The target is a bacterial histidinol-phosphate aminotransferase, with this sequence: MGYAIARPDIIDAMNRVREPFNVNSVAQAAALAALQDQEHLRRAVELNRQGLEYFYQHFERLGLSYVRSEANCVMVDLGRDSQPVFQALLRKGVIVRTGHIFGLPTYLRITTGKPEENERFICALEEVLQA

The starting design is an 88-residue minibinder: QSIYERVYNSFADSAEKQEEGGSDSSEMEEYFKKLIKSQTKLLKDAESLSKQERKELGFLLIQIVENLNEQYGLNLKFKELGIPKLFQ

Structure prediction before any mutation:
């Protein structure tokens, strides 16, 4: 059994870092916003989980290996240099990250978005890979 | 608390402990370089892990390293840490 960092904890930590230390009325407004955002946070976590499962389903359909994640992103192995695929996706208005900085030059890292954005990525990727 | 949460918090706690002990970013970088190199070697050699589990932990380590570099101004390098080998 392996170890992993839970995505909800990362999201919570990142949100807290973006709310710097404040006192007086600003702190009161921030605390109230945080309480109102608990439901939005839970909804965002569920949307992220659904986005990841959507990606996994389509990567399997496309015959691509991928790395499951509890974060807001996934790694997919294209089996070829990802740089040309990155450039082709960019020309289609789809921004991803190559794995070259990680020493994984055949990988892309994709961040989950709204359902329509996830669908746009999959459609664009399929078009690029079919060329 | 998931296993992934516990691993992440363990690294975060270790970084806080280093900072509380007066370590600068260069000292923290050296500490985490040694620690993570040791972890990647263990994960690579662990026969109880499947290939998929090893890759998942590799991806987790990428996220941890990114967070450490961002939060503490470190310059940990993924290749130097042995992380890509977890994806083989």
């Amino acid at each position: 059994m392996g170890y992993a960092i839970a995505r909800p904890d990362i999201i919570d930590a990142m949100n807290r870092v973006r709310e710097p230390f404040n006192v007086n009325s600003v702190a009161q407004a921030a605390a109230l916003a945080a309480l109102q955002d608990q439901e939005h946070l839970r909804r965002a976590v569920e949307l992220n989980r659904q986005g990841l499962e959507y990606f996994y389903q389509h990567f399997e359909r496309l015959g691509l290996s991928y790395v499951r994640s509890e974060a807001n992103c996934v790694m997919v192995d294209l089996g070829r240099d990802s740089q040309p695929v990155f450039q082709a996706l960019l020309r289609k208005g789809v921004i991803v990250r190559t794995g070259h900085i990680f020493g994984l030059p055949t990988y892309l890292r994709i961040t989950t978005g709204k359902p329509e954005e996830n669908e746009r990525f999959i459609c664009a990727l399929e078009e690029v890979l079919q060329a | 608390q998931s296993i992934y949460e516990r691993v992440y918090n363990s690294f975060a706690d270790s970084a806080e402990k280093q900072e509380e002990g007066g370590s600068d970013s260069s000292e923290m970088e050296e500490y985490f370089k040694k620690l993570i190199k040791s972890q990647t070697k263990l994960l690579k050699d662990a026969e109880s892990l499947s290939k998929q589990e090893r890759k998942e932990l590799g991806f987790l380590l990428i996220q941890i390293v990114e967070n450490l570099n961002e939060q503490y101004g470190l310059n940990l390098k993924f290749k130097e840490l042995g992380i890509p080998k977890l994806f083989q």

The site combines the target's strand residues C73, V74, M75, Y107 and R109, helical I101 and F102, and loops that include V67–A71 and G103–L104. The binder meets it mainly through helix 3, the following loop and helix 4. All structures and binding effects described here are computed predictions rather than measurements. Each variant is made from, and compared with, the best design so far, called the incumbent.

## Variant 1: E66→Q

Q: What does E66→Q, in the binder's helix 3, do?

A: Computed binding goes down, so the starting design stays. The side chain still rests against target F102, but its salt bridge to target R109 becomes a hydrogen bond and the binder moves somewhat. Losing the charge pairing may contribute in this arrangement.

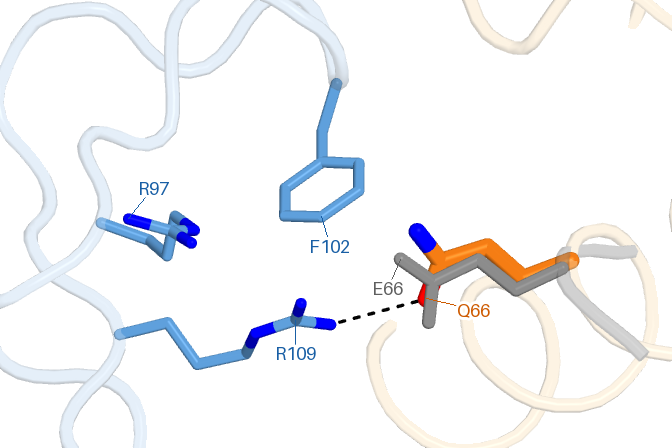
Binder E66→Q with target R97, F102 and R109, showing the old side chain in gray, the new in orange and target residues in blue. Throughout, dashed lines are the polar contacts of just the one model drawn; the text goes by what most predictions agree on, which may be fewer bonds.

## Variant 2: Q52→T, P84→A

Q: How do Q52→T in helix 3 and P84→A in helix 4 fare together?

A: Predicted affinity rises, and this variant becomes the incumbent. T52 gives up a hydrogen bond to the backbone of target Y66, while A84 reaches target L104 as well as G103. Alanine may let the readjusted binder settle closer to that loop, but neither edit is tested alone.

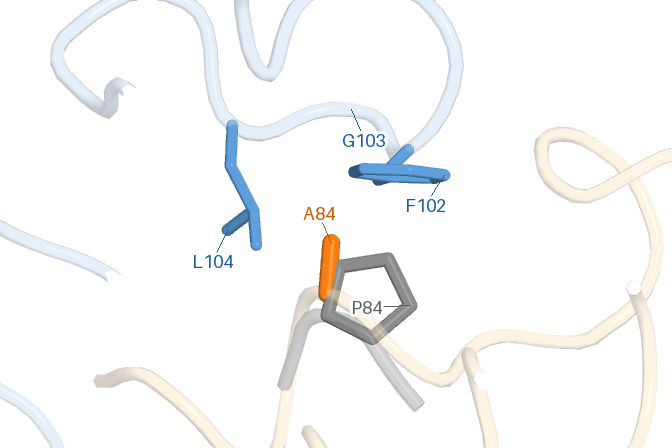
Binder P84→A beside target F102, G103 and L104.

## Variant 3: Q71→E

Q: What follows from Q71→E in helix 3?

A: Computed binding is about level, and the incumbent stays. Neither side chain makes lasting contact with the target, so the new charge has no evident partner.

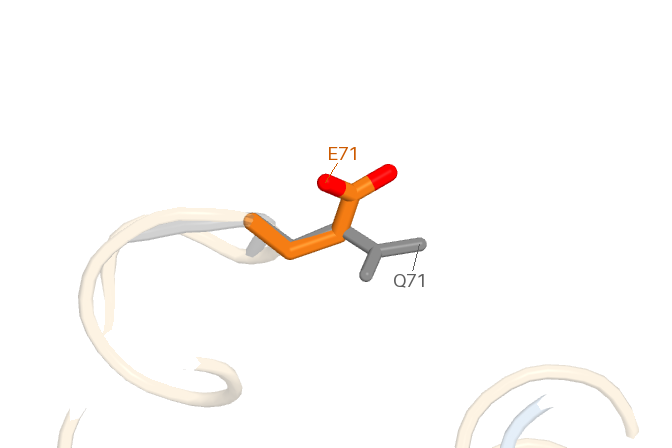
Binder Q71→E, with the old binder overlaid on the new pose and no target residue near enough to draw.

## Variant 4: E5→Q, F59→Y

Q: What is the effect of E5→Q in helix 1 with F59→Y in helix 3?

A: The variant is less likely to bind, by the model, and is dropped. Binder position 5 stays clear of the target. F59 nestles among target V67, S69, C73, V74, M75 and R109, and tyrosine keeps all but V74. As the binder moves, its E66 loses a salt bridge that the incumbent makes to target R97, although binder S10 and L42 gain contacts with target R18 and A13. A hydroxyl may fit poorly in this largely nonpolar pocket, but the edit is not isolated.

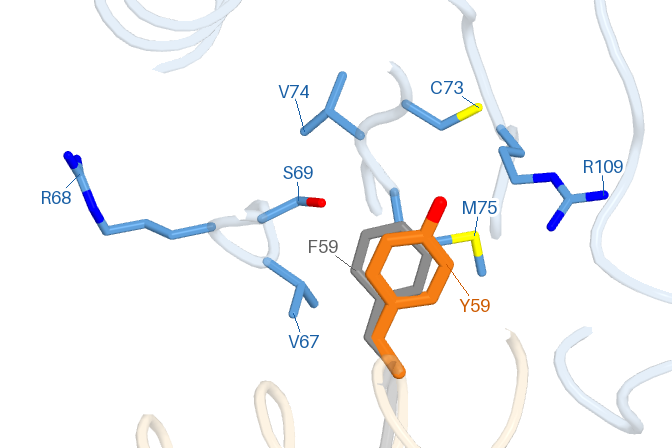
Binder F59→Y among target V67, C73, V74 and M75, with the old binder overlaid on the new pose.

## Variant 5: E5→K, Y8→F, E56→R

Q: What comes of E5→K and Y8→F in helix 1, plus E56→R in helix 3?

A: The set is predicted to be tolerated, without displacing the incumbent. Binder K5 and F8 make no lasting contact, where Y8 only grazed target I5. R56 keeps target V67 and forms a salt bridge with target E70, but also lies against the positive target R68. Attraction and repulsion may offset each other.

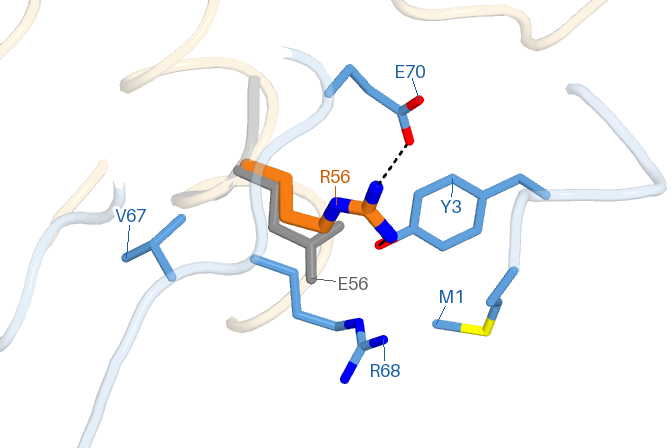
Binder E56→R near target V67, R68 and E70, with the old binder overlaid on the new pose.

## Variant 6: E66→L

Q: How does E66→L in helix 3 compare?

A: Predicted affinity holds about steady, and the incumbent remains. Leucine keeps contact with target F102 but gives up the salt bridges to target R97 and R109, and the binder docks differently. The charge is therefore dispensable in this model. Leucine may compensate through nonpolar contact in a way glutamine cannot, though the two are tested on different incumbents.

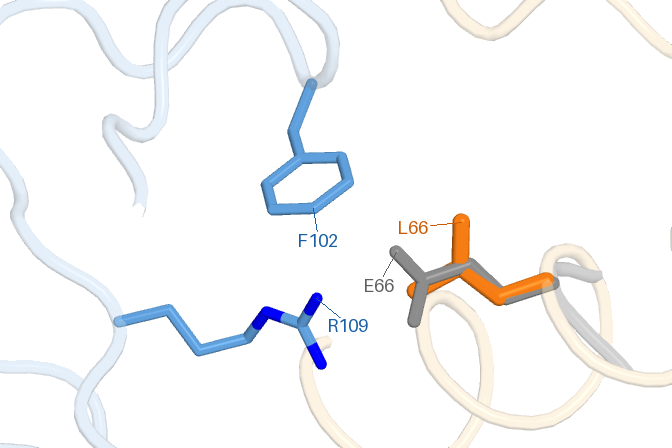
Binder E66→L beside target F102 and R109, with the old binder overlaid on the new pose.

## Variant 7: F59→L, F87→L

Q: What happens with F59→L in helix 3 and F87→L in helix 4?

A: Computed binding goes down sharply, and the pair is discarded. In a different docking arrangement, L59 reaches only target V67 and M75. L87 keeps target L104 but trades its packing against target Y107 for a backbone hydrogen bond. Both smaller side chains cover less surface, and this variant cannot apportion the loss.

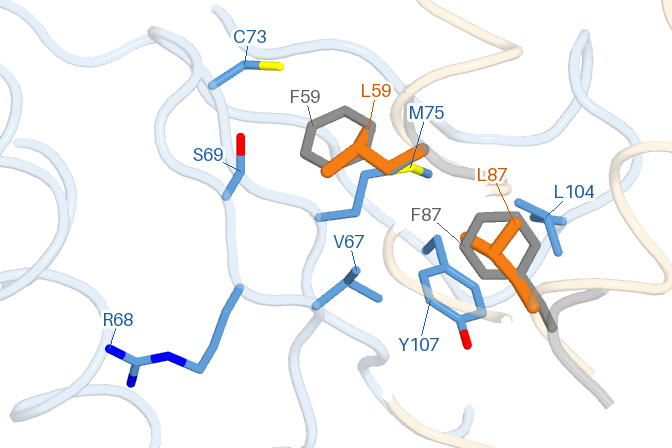
Binder F59→L and F87→L with target V67, M75, L104 and Y107, the old binder overlaid on the new pose.

## Variant 8: F87→D

Q: What does F87→D in helix 4 do on its own?

A: It is predicted to be severely damaging and is not kept. F87 lies against target L104 and Y107, whereas with aspartate the model finds no reliable placement for the binder. A short, charged side chain probably cannot replace a ring on this hydrophobic patch.

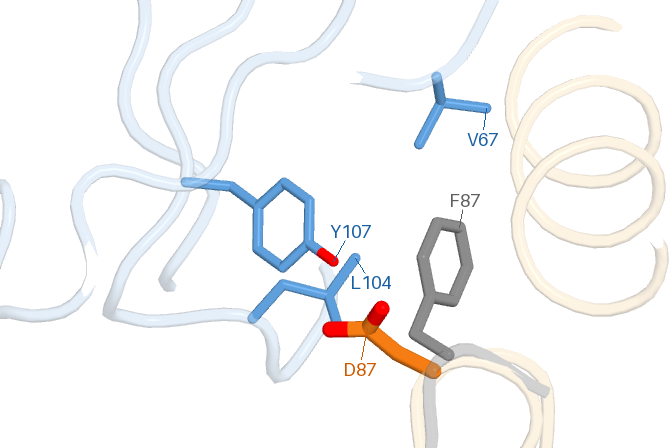
Binder F87→D near target V67, L104 and Y107, with the variant overlaid on the earlier design's pose.

## Variant 9: Y4→W

Q: How does the design respond to Y4→W in helix 1?

A: Computed binding hardly changes, so tyrosine stays. The larger ring extends the contact from target E70 to S69 and A71, but covering more of this loop brings no predicted benefit.

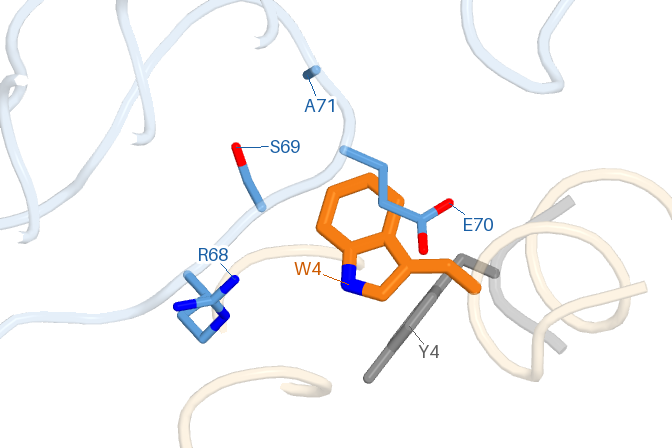
Binder Y4→W beside target S69, E70 and A71.

## Variant 10: F59→W

Q: What is the result of F59→W in helix 3?

A: Predicted affinity falls, and phenylalanine is retained. Tryptophan hydrogen-bonds to target S69 but loses target V74, and binder E66 again parts from target R97. The resemblance to tyrosine suggests that a larger ring bearing a polar group nudges the helix from its preferred seat.

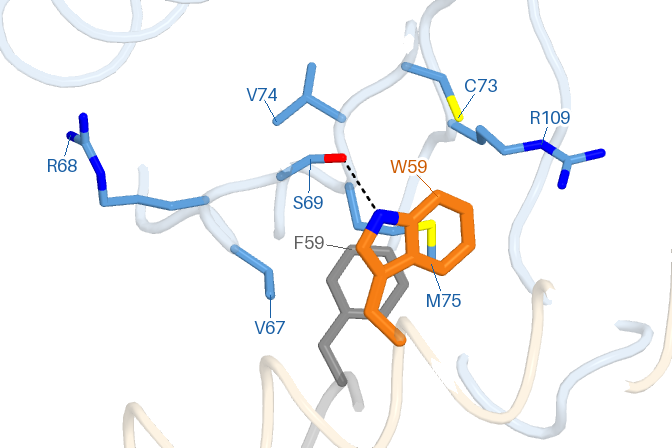
Binder F59→W among target V67, S69, V74, M75 and R109.

## Variant 11: E5→D

Q: Does E5→D in helix 1 make a difference?

A: The edit is predicted to be neutral and is not adopted. Glutamate has no lasting target contact. After some movement of the binder, aspartate sits near the similarly charged target E70, apparently at little cost.

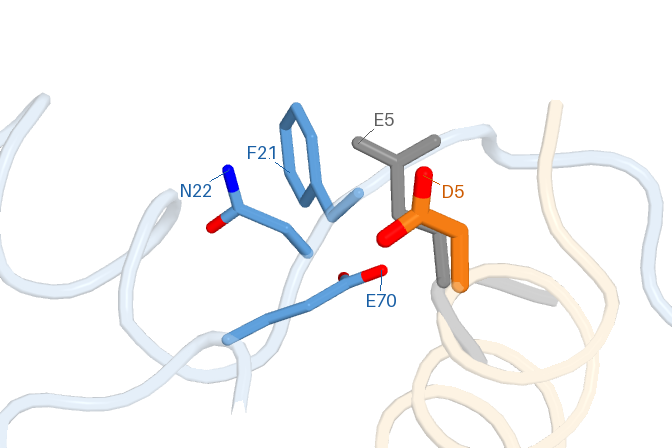
Binder E5→D near target F21, N22 and E70, with the old binder overlaid on the new pose.

## Variant 12: E5→W, I62→Y, F87→Y

Q: How do E5→W, I62→Y and F87→Y, in helices 1, 3 and 4, fare?

A: By the model, the variant is far less likely to bind, so the incumbent stands. W5 gains contact with target Y3 and A4 and a hydrogen bond to E70. Y62 keeps target F102, bonds to its backbone and adds L104. Y87 retains target L104 and Y107, and binder K79 gains target G103. These contacts do not explain the loss, though crowding or buried hydroxyls are possibilities.

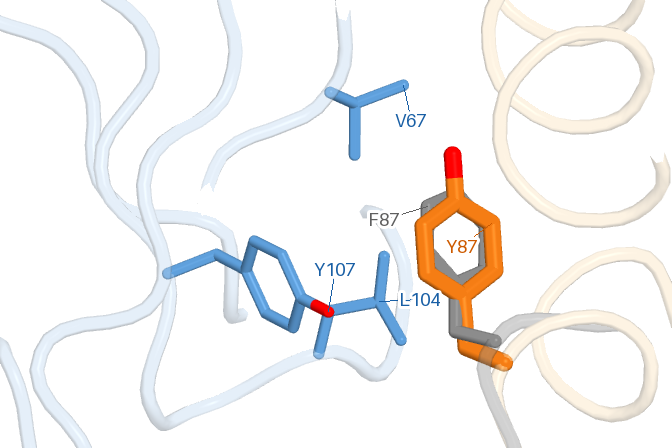
Binder F87→Y beside target V67, L104 and Y107.

## Variant 13: Y8→W, N67→D, Y72→L

Q: What do Y8→W in helix 1 and N67→D and Y72→L in helix 3 bring?

A: Computed binding goes down, and the edits are set aside. Binder Y8 only brushes target I5, and positions 67 and 72 are clear of the target. None of the replacements engages it. The binder moves, but the contacts offer no clear cause.

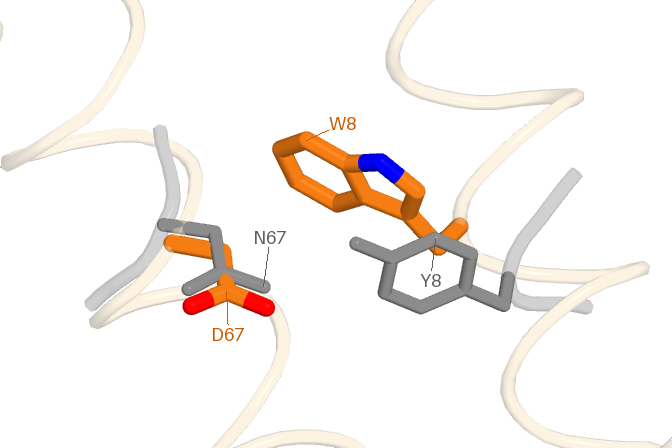
Binder Y8→W and N67→D, with the old binder overlaid on the new pose and no target residue close enough to draw.

## Variant 14: Q63→L

Q: What follows from Q63→L in helix 3?

A: The edit is predicted to be advantageous and gives a new incumbent. Glutamine only skims target S69, A71 and C73, whereas leucine settles against C73. One helical turn from binder F59, it plausibly extends the same nonpolar contact surface.

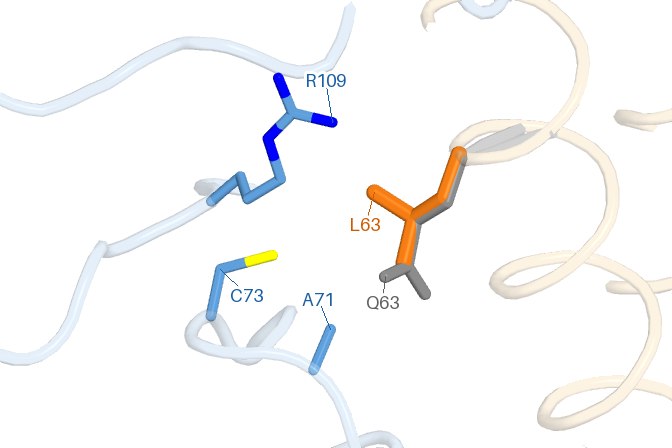
Binder Q63→L near target A71, C73 and R109, with the old binder overlaid on the new pose.

## Variant 15: Q39→M, L43→F, E53→W

Q: What is the effect of Q39→M and L43→F in helix 2 with E53→W in helix 3?

A: Predicted affinity falls, leaving the incumbent in place. None of the original residues engages the target, and among the replacements only W53 does, at target G2. That added contact does not account for the decline.

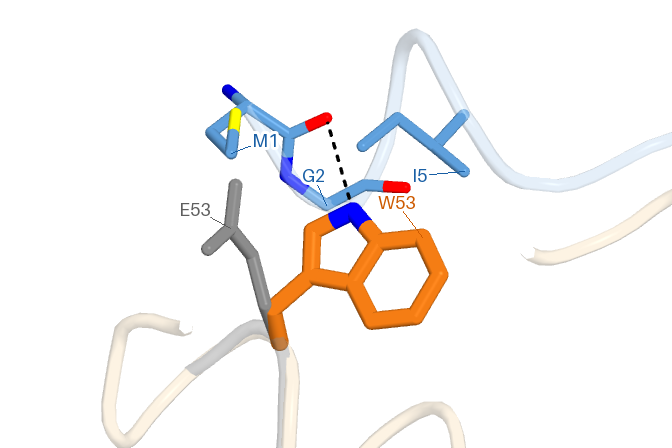
Binder E53→W near target M1, G2 and I5, with the old binder overlaid on the new pose.

## Variant 16: S23→A, D24→S, L42→R

Q: What comes of the loop edits S23→A and D24→S with L42→R in helix 2?

A: Computed binding goes up, and all three enter the incumbent. None of these binder positions has a lasting target contact before or after. An indirect effect on the binder's shape or placement is possible, but no single edit can be credited.

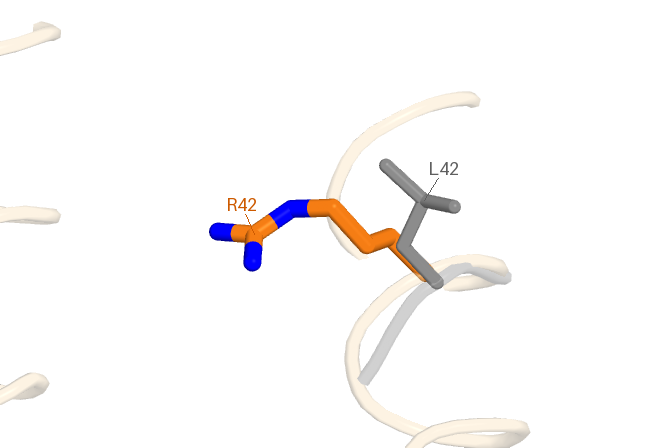
Binder L42→R, with the old binder overlaid on the new pose and no target residue within drawing range.

## Variant 17: F59→L

Q: What does F59→L in helix 3 do alone?

A: It is predicted to be tolerated, though the incumbent keeps phenylalanine. Leucine holds target V67, S69 and M75 but loses C73, V74 and R109, while binder E56 picks up target R68. The pocket thus seems to accept a smaller nonpolar side chain. This casts suspicion on F87→L in variant 7, although the incumbent has since changed, and binder L63 might now cushion the loss.

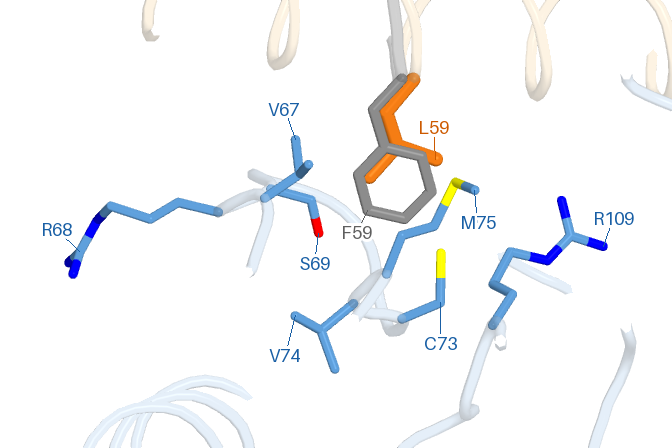
Binder F59→L among target V67, S69, C73 and M75.

## Variant 18: Q71→F

Q: How does Q71→F in helix 3 compare?

A: Predicted affinity is essentially unchanged, and the edit is not carried forward. The ring reaches target P20, which glutamine does not. Since glutamate was also neutral, this binder position appears permissive.

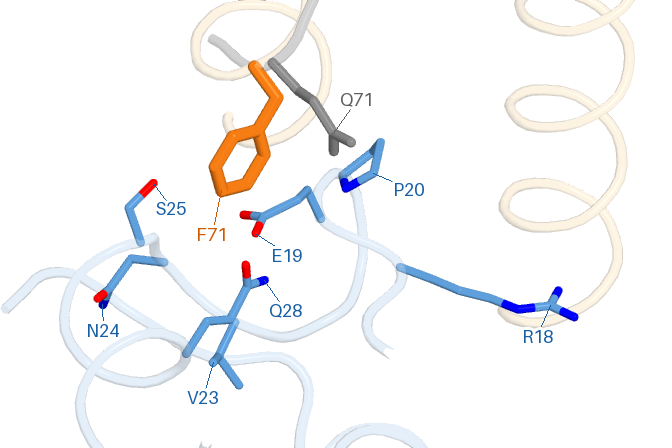
Binder Q71→F near target R18, E19 and P20.

## Variant 19: Y8→F, E56→S, F78→L

Q: What happens with Y8→F in helix 1, E56→S in helix 3 and F78→L in the following loop?

A: Computed binding goes down steeply, and the incumbent stays. Binder position 8 moves from target P20 to A13 and V17, and S56 loosens the contact with target V67. L78 keeps target F102 but loses I101. Binder E66 also loses target F102, while binder K79 gains target G103. Thinner coverage of I101 and F102 is a plausible cause, but the edits are not separated.

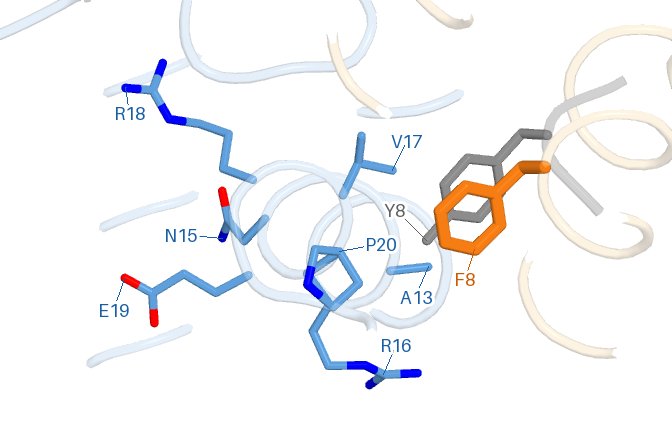
Binder Y8→F near target A13, V17 and P20.

## The resulting design

The best design is variant 16, which carries S23→A, D24→S, L42→R, Q52→T, Q63→L and P84→A. Its predicted binding is far better than the starting design's, and its interface is modelled with confidence.

Its sequence is: QSIYERVYNSFADSAEKQEEGGASSSEMEEYFKKLIKSQTKRLKDAESLSKTERKELGFLLILIVENLNEQYGLNLKFKELGIAKLFQ

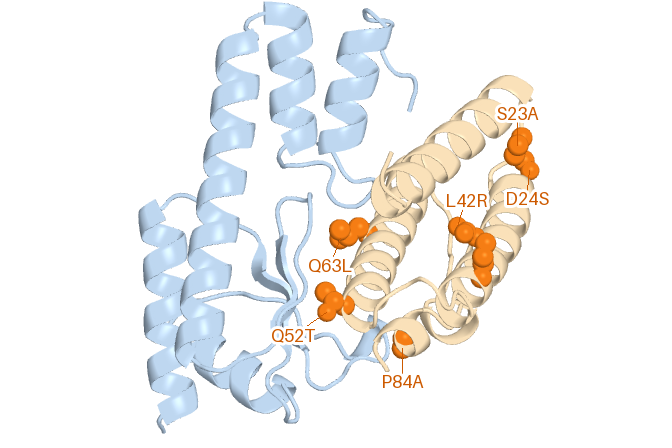
The whole final complex, with the target pale blue, the binder pale orange and side chains that differ from the start as orange spheres.

## What this target wants

The predictions favor nonpolar side chains on adjoining patches of the target. Binder position 59 fills the pocket around target V67, C73 and M75, where phenylalanine or leucine serves. Leucine is preferred to glutamine at binder position 63, against target C73. Binder F87 covers target L104 and Y107, and every variant replacing it does far worse in the model, although only aspartate is tested alone.

Binder I62 and F78 cover target F102, with F78 also reaching I101, and A84 lies against target G103 and L104. The evidence for keeping these comes from combined edits. At binder position 66, the model accepts glutamate, paired with target R97 and R109, or leucine against target F102.

The predictions argue against aspartate at binder position 87, tryptophan and probably tyrosine at 59, and glutamine at 66. Larger rings at the binder's peripheral positions 4 and 71 add contact without raising predicted affinity, so a good fit at the central patches appears to matter more than extra reach.